The target was a RusA family crossover junction endodeoxyribonuclease from Megamonas funiformis. Its site combined a helical face with neighbouring strands and loops, mixing hydrophobic patches with polar side chains.

Target sequence: MKEPITPTKEMLDRELQLILPIGKSVNHCYITTRNGIKILNKEAKQWFKTVEQIIKQEVLIQGWTKTELTKIVAEAKVYWKDYRTRDTNNLDKNLCDALEGIVLDNDCYLLIRWIDWEVDKNNPRIELKIRVFNPKKDKWIFLTEPLAGRYFSVNIENVAERKKKEG

Starting nanobody (VHH): EVQLVESGGGLVQPGGSLRLSCAASGSINIPYFKAWYRQAPGKGRELVAGINSIGKTNYADSVKGRFTISRDNAKNTLYLQMNSLRPEDTAVYYCAFLLYDIGSLKASWYWGQGTLVTVSS

A model of the two together, with the target as the first chain:
Amino acid sequence: MKEPITPTKEMLDRELQLILPIGKSVNHCYITTRNGIKILNKEAKQWFKTVEQIIKQEVLIQGWTKTELTKIVAEAKVYWKDYRTRDTNNLDKNLCDALEGIVLDNDCYLLIRWIDWEVDKNNPRIELKIRVFNPKKDKWIFLTEPLAGRYFSVNIENVAERKKKEG
Amino acid sequence: EVQLVESGGGLVQPGGSLRLSCAASGSINIPYFKAWYRQAPGKGRELVAGINSIGKTNYADSVKGRFTISRDNAKNTLYLQMNSLRPEDTAVYYCAFLLYDIGSLKASWYWGQGTLVTVSS
Repeated sequence: MKEPITPTKEMLDRELQLILPIGKSVNHCYITTRNGIKILNKEAKQWFKTVEQIIKQEVLIQGWTKTELTKIVAEAKVYWKDYRTRDTNNLDKNLCDALEGIVLDNDCYLLIRWIDWEVDKNNPRIELKIRVFNPKKDKWIFLTEPLAGRYFSVNIENVAERKKKEG
Repeated sequence: EVQLVESGGGLVQPGGSLRLSCAASGSINIPYFKAWYRQAPGKGRELVAGINSIGKTNYADSVKGRFTISRDNAKNTLYLQMNSLRPEDTAVYYCAFLLYDIGSLKASWYWGQGTLVTVSS
């Protein structure tokens, strides 16, 4: 994986908005042939064909240029057709595959963030807001100073040195 | 079933204007794209203007600045305002919707019958 480039201000201002049909989870996209080879099932093939068609038209109409060596954030909201238990993480692989080669060069730079889910029986869909990773907006804060001492304030003293002194 | 009906075509002099309309009827699922295409005699069908679900538009270079696509979602109607018309704009103009069918998982193009625009002295 190559080091990402530093985005320009113009790149940071671009956004691509996509509405995609809900695909099958990765666990349900493949069948195994008699020779042991995994191939996409009919519904998965149709989903990728449909989604490719949509994404290609949207990048043209919205003026998105495929990125190279650039971290990309995709904020996602899914509208399920009903309230049956589902896991949004099962959609990630297919979304990454569908965006790769059209929106960005390689999905290793793609960061999918599931923001919310809802139910819409009449119009199940995935809404994506895609943008370049912005170091100021997307800054990672881990163990903020007020909390770091409280959660990891374990004094890991040299136990071996204590035992030698005591014993 | 979705049906698209175009209107507003006709004969116009160079430099004139026309407004095309496309009325959509029937059950419409997710309309990903709505567009106007045109086809001159003996030539392939080409995109003139498109508008997506969030209102972003795209135009063929030959019509930029002269044509404006717009929509009225409440009336399920698509428009094309054509100004500063030229003889090379002469064509049959088609309304087209890219619609997603939840049951089949297919996105399919639906086409109207076309309306003739003739730009001539």

Initially, the binder's CDR1 and CDR2 loops lay against target I19, E58 and I61, while CDR3 reached target P21, P124 and the helical stretch from E43 to Q53. All structures and binding outcomes here came from prediction, not measurement. Each variant was made from the incumbent, the best design so far, and compared with it. Numbering is sequential along each chain, and residues belong to the binder unless marked as the target's.

## Variant 1

With N58I, L105Y and K106E, the nanobody was predicted to bind more tightly and became the incumbent. L105 had packed against target E43. Tyrosine extended this to target Q46 and W47 while keeping the backbone hydrogen bond to target T50. I58 and E106 retained their predecessors' partners, target I61 and Q46, and Y32 lost a hydrogen bond to the backbone of target I19. The broad aromatic ring plausibly helped, though its contribution was not isolated.

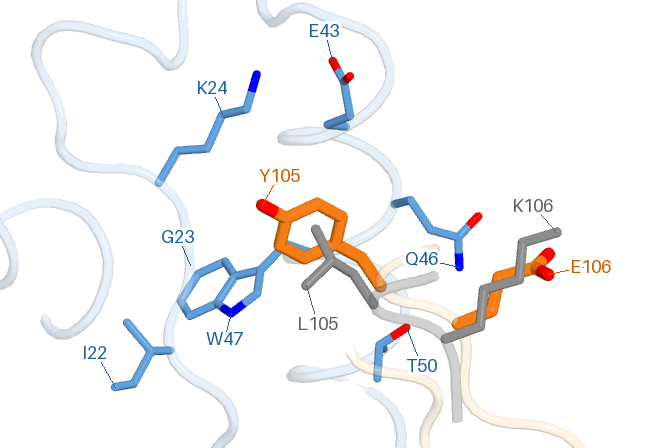
L105Y and K106E, with old side chains in gray, new ones in orange, and target residues including E43, Q46 and W47 in blue. The close-ups each come from a single predicted structure, whose polar contacts are dashed; the text goes by what most predictions agree on, which may be fewer bonds.

## Variant 2

Y32N, S53G and E106F were predicted to weaken binding greatly, and no reliable pose emerged. Y32 had rested on target I19, L20 and I54, a hydrophobic patch that a small, polar asparagine would probably cover poorly. S53 had only grazed target I19, while E106 had met target Q46.

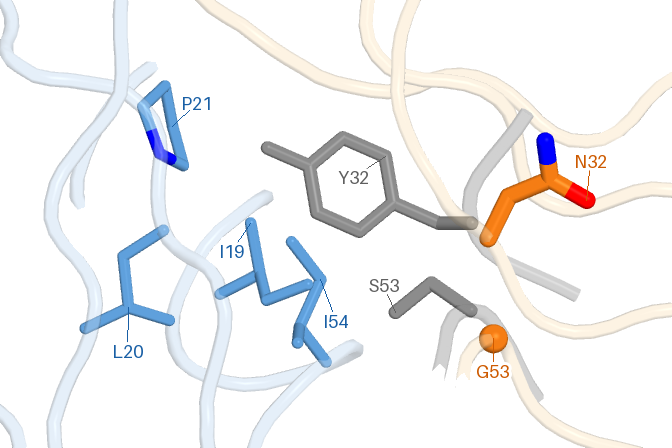
Y32N and S53G beside target I19, L20, P21 and I54.

## Variant 3

Combining Y32N, K34P, N52S and I54L gave a much lower predicted affinity. The binder could not be placed with confidence. Besides removing the Y32 ring, the mutations shortened N52, which had hydrogen-bonded to target E58, and reshaped the side chain against target Q17. K34 had no stable contact, but proline could have distorted the backbone.

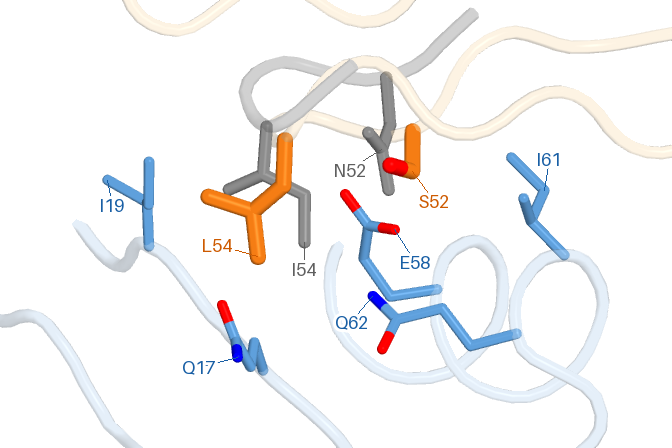
N52S and I54L near target Q17, E58 and I61.

## Variant 4

The variant carrying Y32N, N52S and Y105F was expected to be a far weaker binder, again without a dependable pose. Phenylalanine kept the ring that had met target W47 and removed only its hydroxyl. The recurrence of Y32N suggested that this incumbent needed hydrophobic cover near target I19, although other mutations always accompanied it.

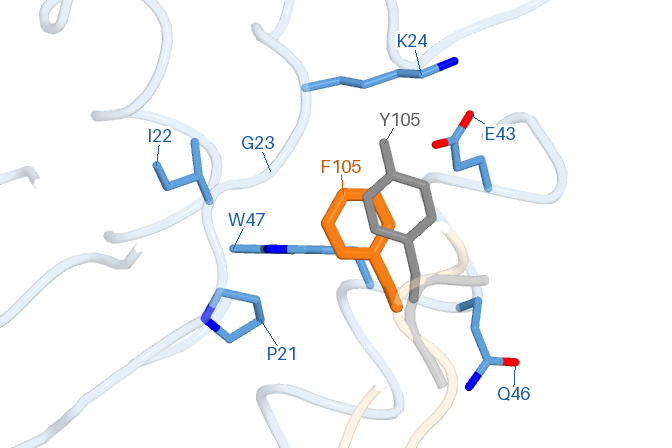
Y105F among target I22, E43, Q46 and W47.

## Variant 5

N52F, Y105F and W109V were expected to reduce affinity sharply. The binding geometry was unresolved, but phenylalanine at 52 could not donate asparagine's side-chain hydrogen bond to target E58, and may have crowded that carboxylate. W109 had only brushed target Q53, so its contacts offered little explanation.

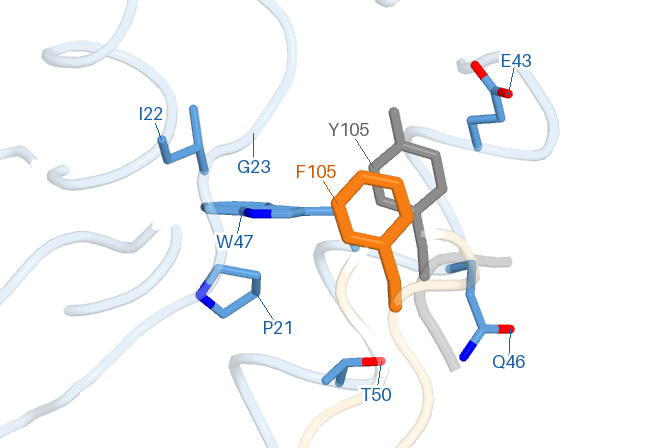
Y105F with target P21, E43, W47 and T50.

## Variant 6

After F33I, I58V and Y105T, the design was predicted to bind much more weakly and lacked a credible pose. F33 had lain against target Q57 and I61, I58 against target I61, and Y105 against target E43, Q46 and W47. Every replacement was smaller, probably thinning the packing at both ends of the helical face.

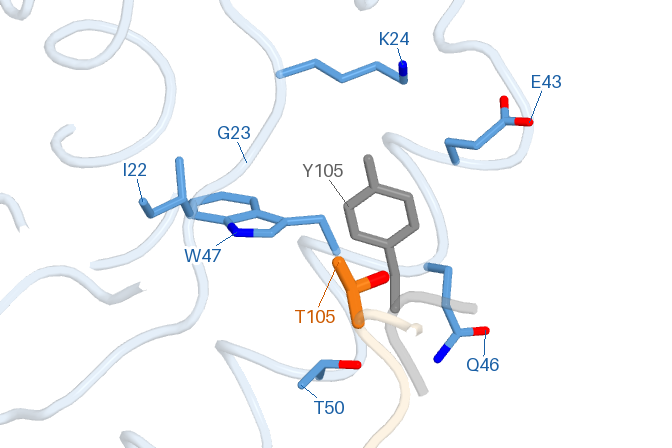
Y105T beside target E43, Q46, W47 and T50.

## Variant 7

P31L, G103F and A107G were predicted to strengthen binding, and all were carried forward. Previously idle positions gained hydrophobic partners: L31 met target I19, and F103 met target P124. G107 gave up only a marginal contact with target T50.

Neighbouring contacts also changed. Y32 left target I19 and I54, Y100 exchanged target P21 for target I54, Y105 gained target P21, and I102 gained target N123. Burial of more nonpolar surface was a likely benefit of the combination.

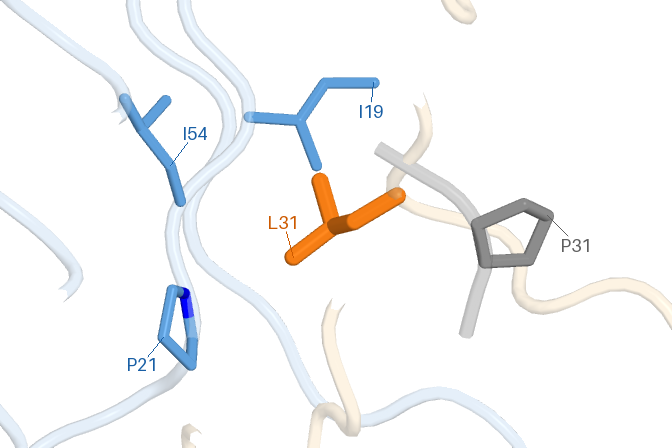
P31L near target I19, P21 and I54.

## Variant 8

Predicted affinity was far lower with I30L, I54V, I58V and Y100F. No trustworthy pose was available to show why. In the incumbent, I30 had touched target N123 and R125, I54 target Q17 and I19, I58 target I61, and Y100 target T50 and I54. Although each mutation was conservative, small losses of fit may have accumulated across the interface.

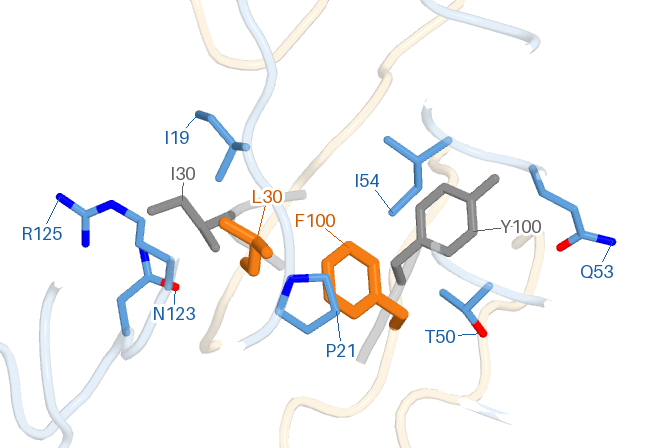
Y100F and I30L with target T50, Q53, I54, N123 and R125.

## Variant 9

N29S, N52S, K56F and I58K were predicted to weaken binding markedly. S29 stayed out of contact, S52 kept the hydrogen bond to target E58, and F56 packed against target I61 and Q62. However, charged K58 lost isoleucine's hydrophobic contact with target I61. The binder shifted, separating L31 from target I19 and Y100 from target I54, and the return of Y32 to target I19 apparently did not compensate.

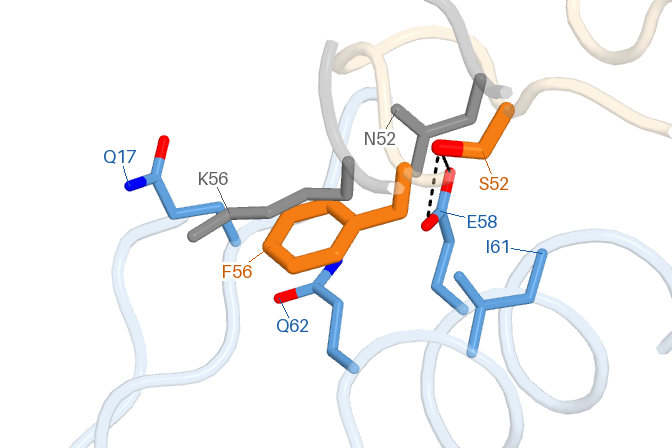
N52S and K56F beside target E58, I61 and Q62.

## Variant 10

With F33V, N52S, F103G and Y105F, the nanobody was expected to be a much weaker binder. In an altered pose, V33 lost target I61, S52 lost the hydrogen bond to target E58, and G103 left target P124. The incumbent's Y105 had hydrogen-bonded to the backbone of target I22. Lacking the hydroxyl, F105 lay against target G23, K24 and E43, with a backbone hydrogen bond to target W47. Losses of both packing and polar anchoring probably contributed.

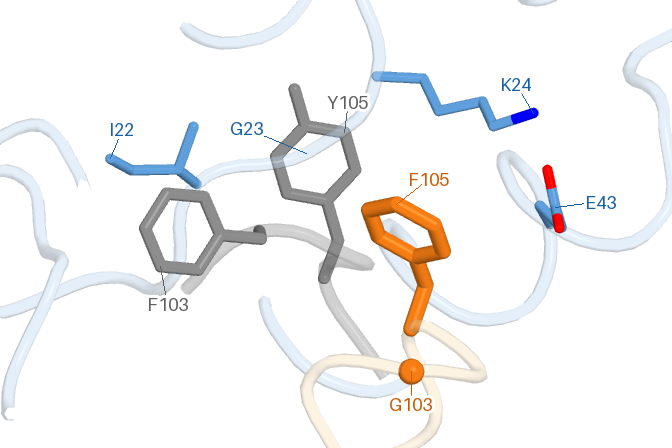
Y105F and F103G near target I22, G23, K24 and E43, with the old binder laid onto the new pose.

## Variant 11

F33S, F103V and Y105N were expected to reduce affinity severely, and the binder's placement was uncertain. The mutations removed the aromatic rings that had covered target I61, P124 and W47, respectively. Smaller side chains, especially polar ones, were unlikely to replace those broad surfaces.

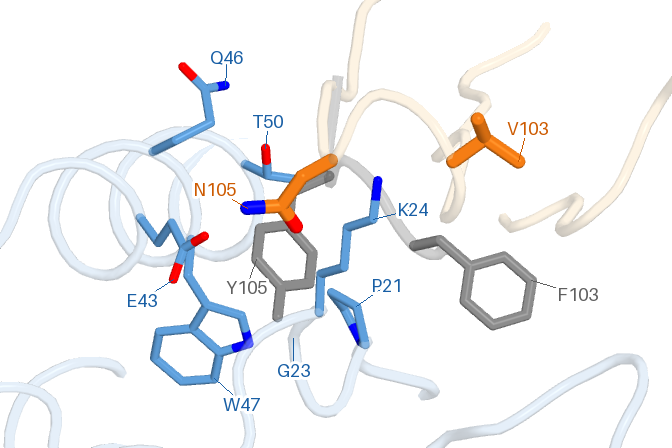
Y105N and F103V with target P21, E43, W47 and T50.

## Variant 12

The L31W, K56T and Y105Q variant was predicted to bind far more weakly, with no convincing pose. Tryptophan may have been too bulky beside target I19, and threonine too short to reach target Q62. Glutamine could still form hydrogen bonds but lacked the flat ring that had fitted against target P21 and W47.

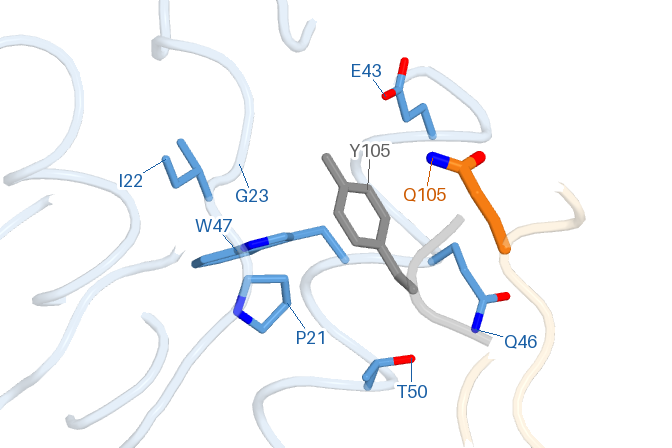
Y105Q near target P21, I22 and W47, with the variant laid onto the earlier design's pose.

## Variant 13

K56S, I58K and I102M lowered predicted affinity. S56 traded target Q62 for target I61, which K58 scarcely reached. M102 kept target P21 and P124 but exchanged target N123 for R125, and F33 lost target Q57. As in variant 9, lysine seemed a poor substitute for isoleucine against a hydrophobic partner.

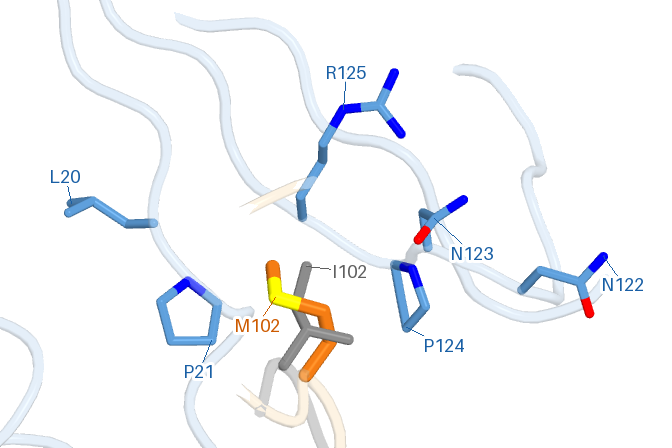
I102M among target P21, N123, P124 and R125.

## Variant 14

I30V, I102H and E106Q yielded what was expected to be a weaker binder. The shorter V30 lost target R125, and the more polar H102 kept target P124 but lost target P21 and N123. L31 and F103 also parted from target I19 and P124. Q106 remained as peripheral as glutamate had been, so poorer packing at 30 and 102 was the likelier cause.

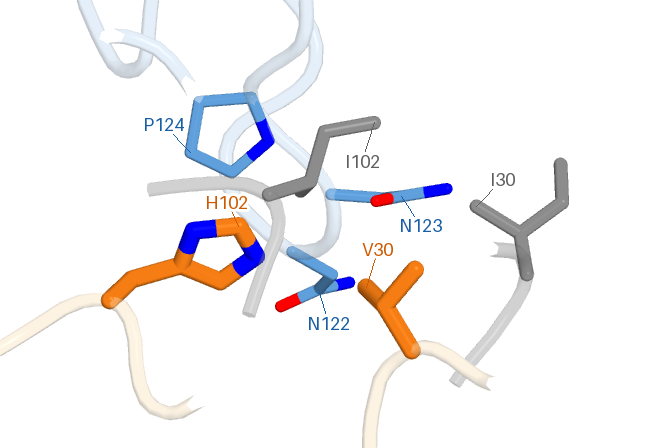
I102H and I30V beside target N122, N123 and P124, with the old binder laid onto the new pose.

## Variant 15

L31V, S53I and K56S were predicted to weaken binding substantially. V31 no longer reached target I19, although I53 now did, and S56 lost target Q62. The binder moved, breaking the contacts of I30, Y100 and I102 with target R125, I54 and N123, respectively. Covering target I19 from another position was apparently not enough.

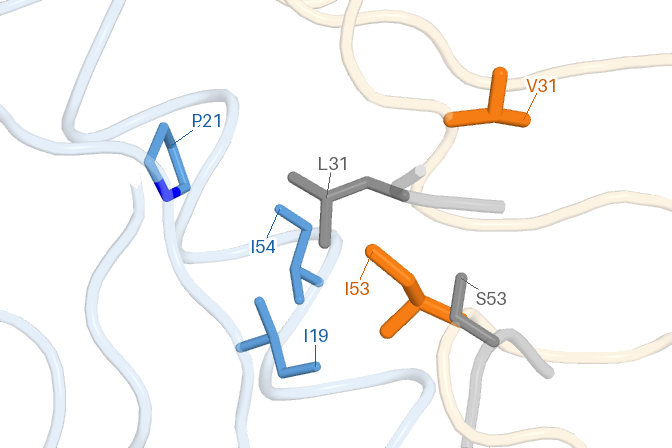
L31V and S53I near target I19, P21 and I54.

## Variant 16

N29S, Y32N, I54L and S104T were expected to enhance affinity, and this variant became the incumbent. The mutated residues' contacts did not explain the gain: S29 and N32 had no stable partners, L54 retained target Q17 and I19, and T104 still skimmed target Q46. Elsewhere, Y100 gained a hydrogen bond to target Q53. Unlike in variants 2 to 4, Y32 had already disengaged and L31 covered target I19, which probably made the ring dispensable.

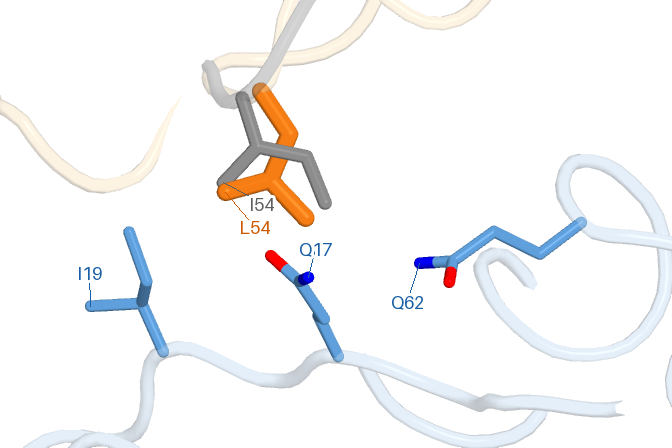
I54L beside target Q17, I19 and Q62.

## The resulting interface

Variant 16 was the best design overall and was predicted to bind far more tightly than the starting nanobody. It combined the mutations of variants 1, 7 and 16.

Final sequence: EVQLVESGGGLVQPGGSLRLSCAASGSISILNFKAWYRQAPGKGRELVAGINSLGKTIYADSVKGRFTISRDNAKNTLYLQMNSLRPEDTAVYYCAFLLYDIFTYEGSWYWGQGTLVTVSS

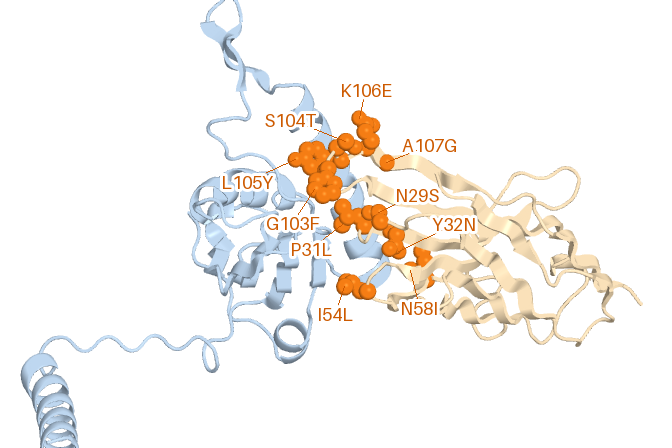
The whole final complex, with the target in pale blue, the binder in pale orange, and side chains that differ from the start as orange spheres.

Because mutations always came in groups, the preferences of individual positions remained inferences. In CDR3, the predictions favored tyrosine at 105, packing against target P21 and W47 and hydrogen-bonding to the backbone of target I22. Y100 likewise combined packing on target T50 and I54 with a hydrogen bond to target Q53, while hydrophobic I102 and F103 joined I30 on the target segment around P124.

Elsewhere, the predictions favored leucine at 31 and leucine or isoleucine at 54 over target I19, with aromatic F33 and aliphatic I58 against target I61. N52 supplied a hydrogen bond to target E58, and the long K56 reached target Q62. They disfavored combinations that shrank engaged side chains, removed the rings at 33, 103 or 105, or placed lysine at 58. A small polar residue at 32 was tolerated only in a design where leucine at 31 already covered the target's hydrophobic patch.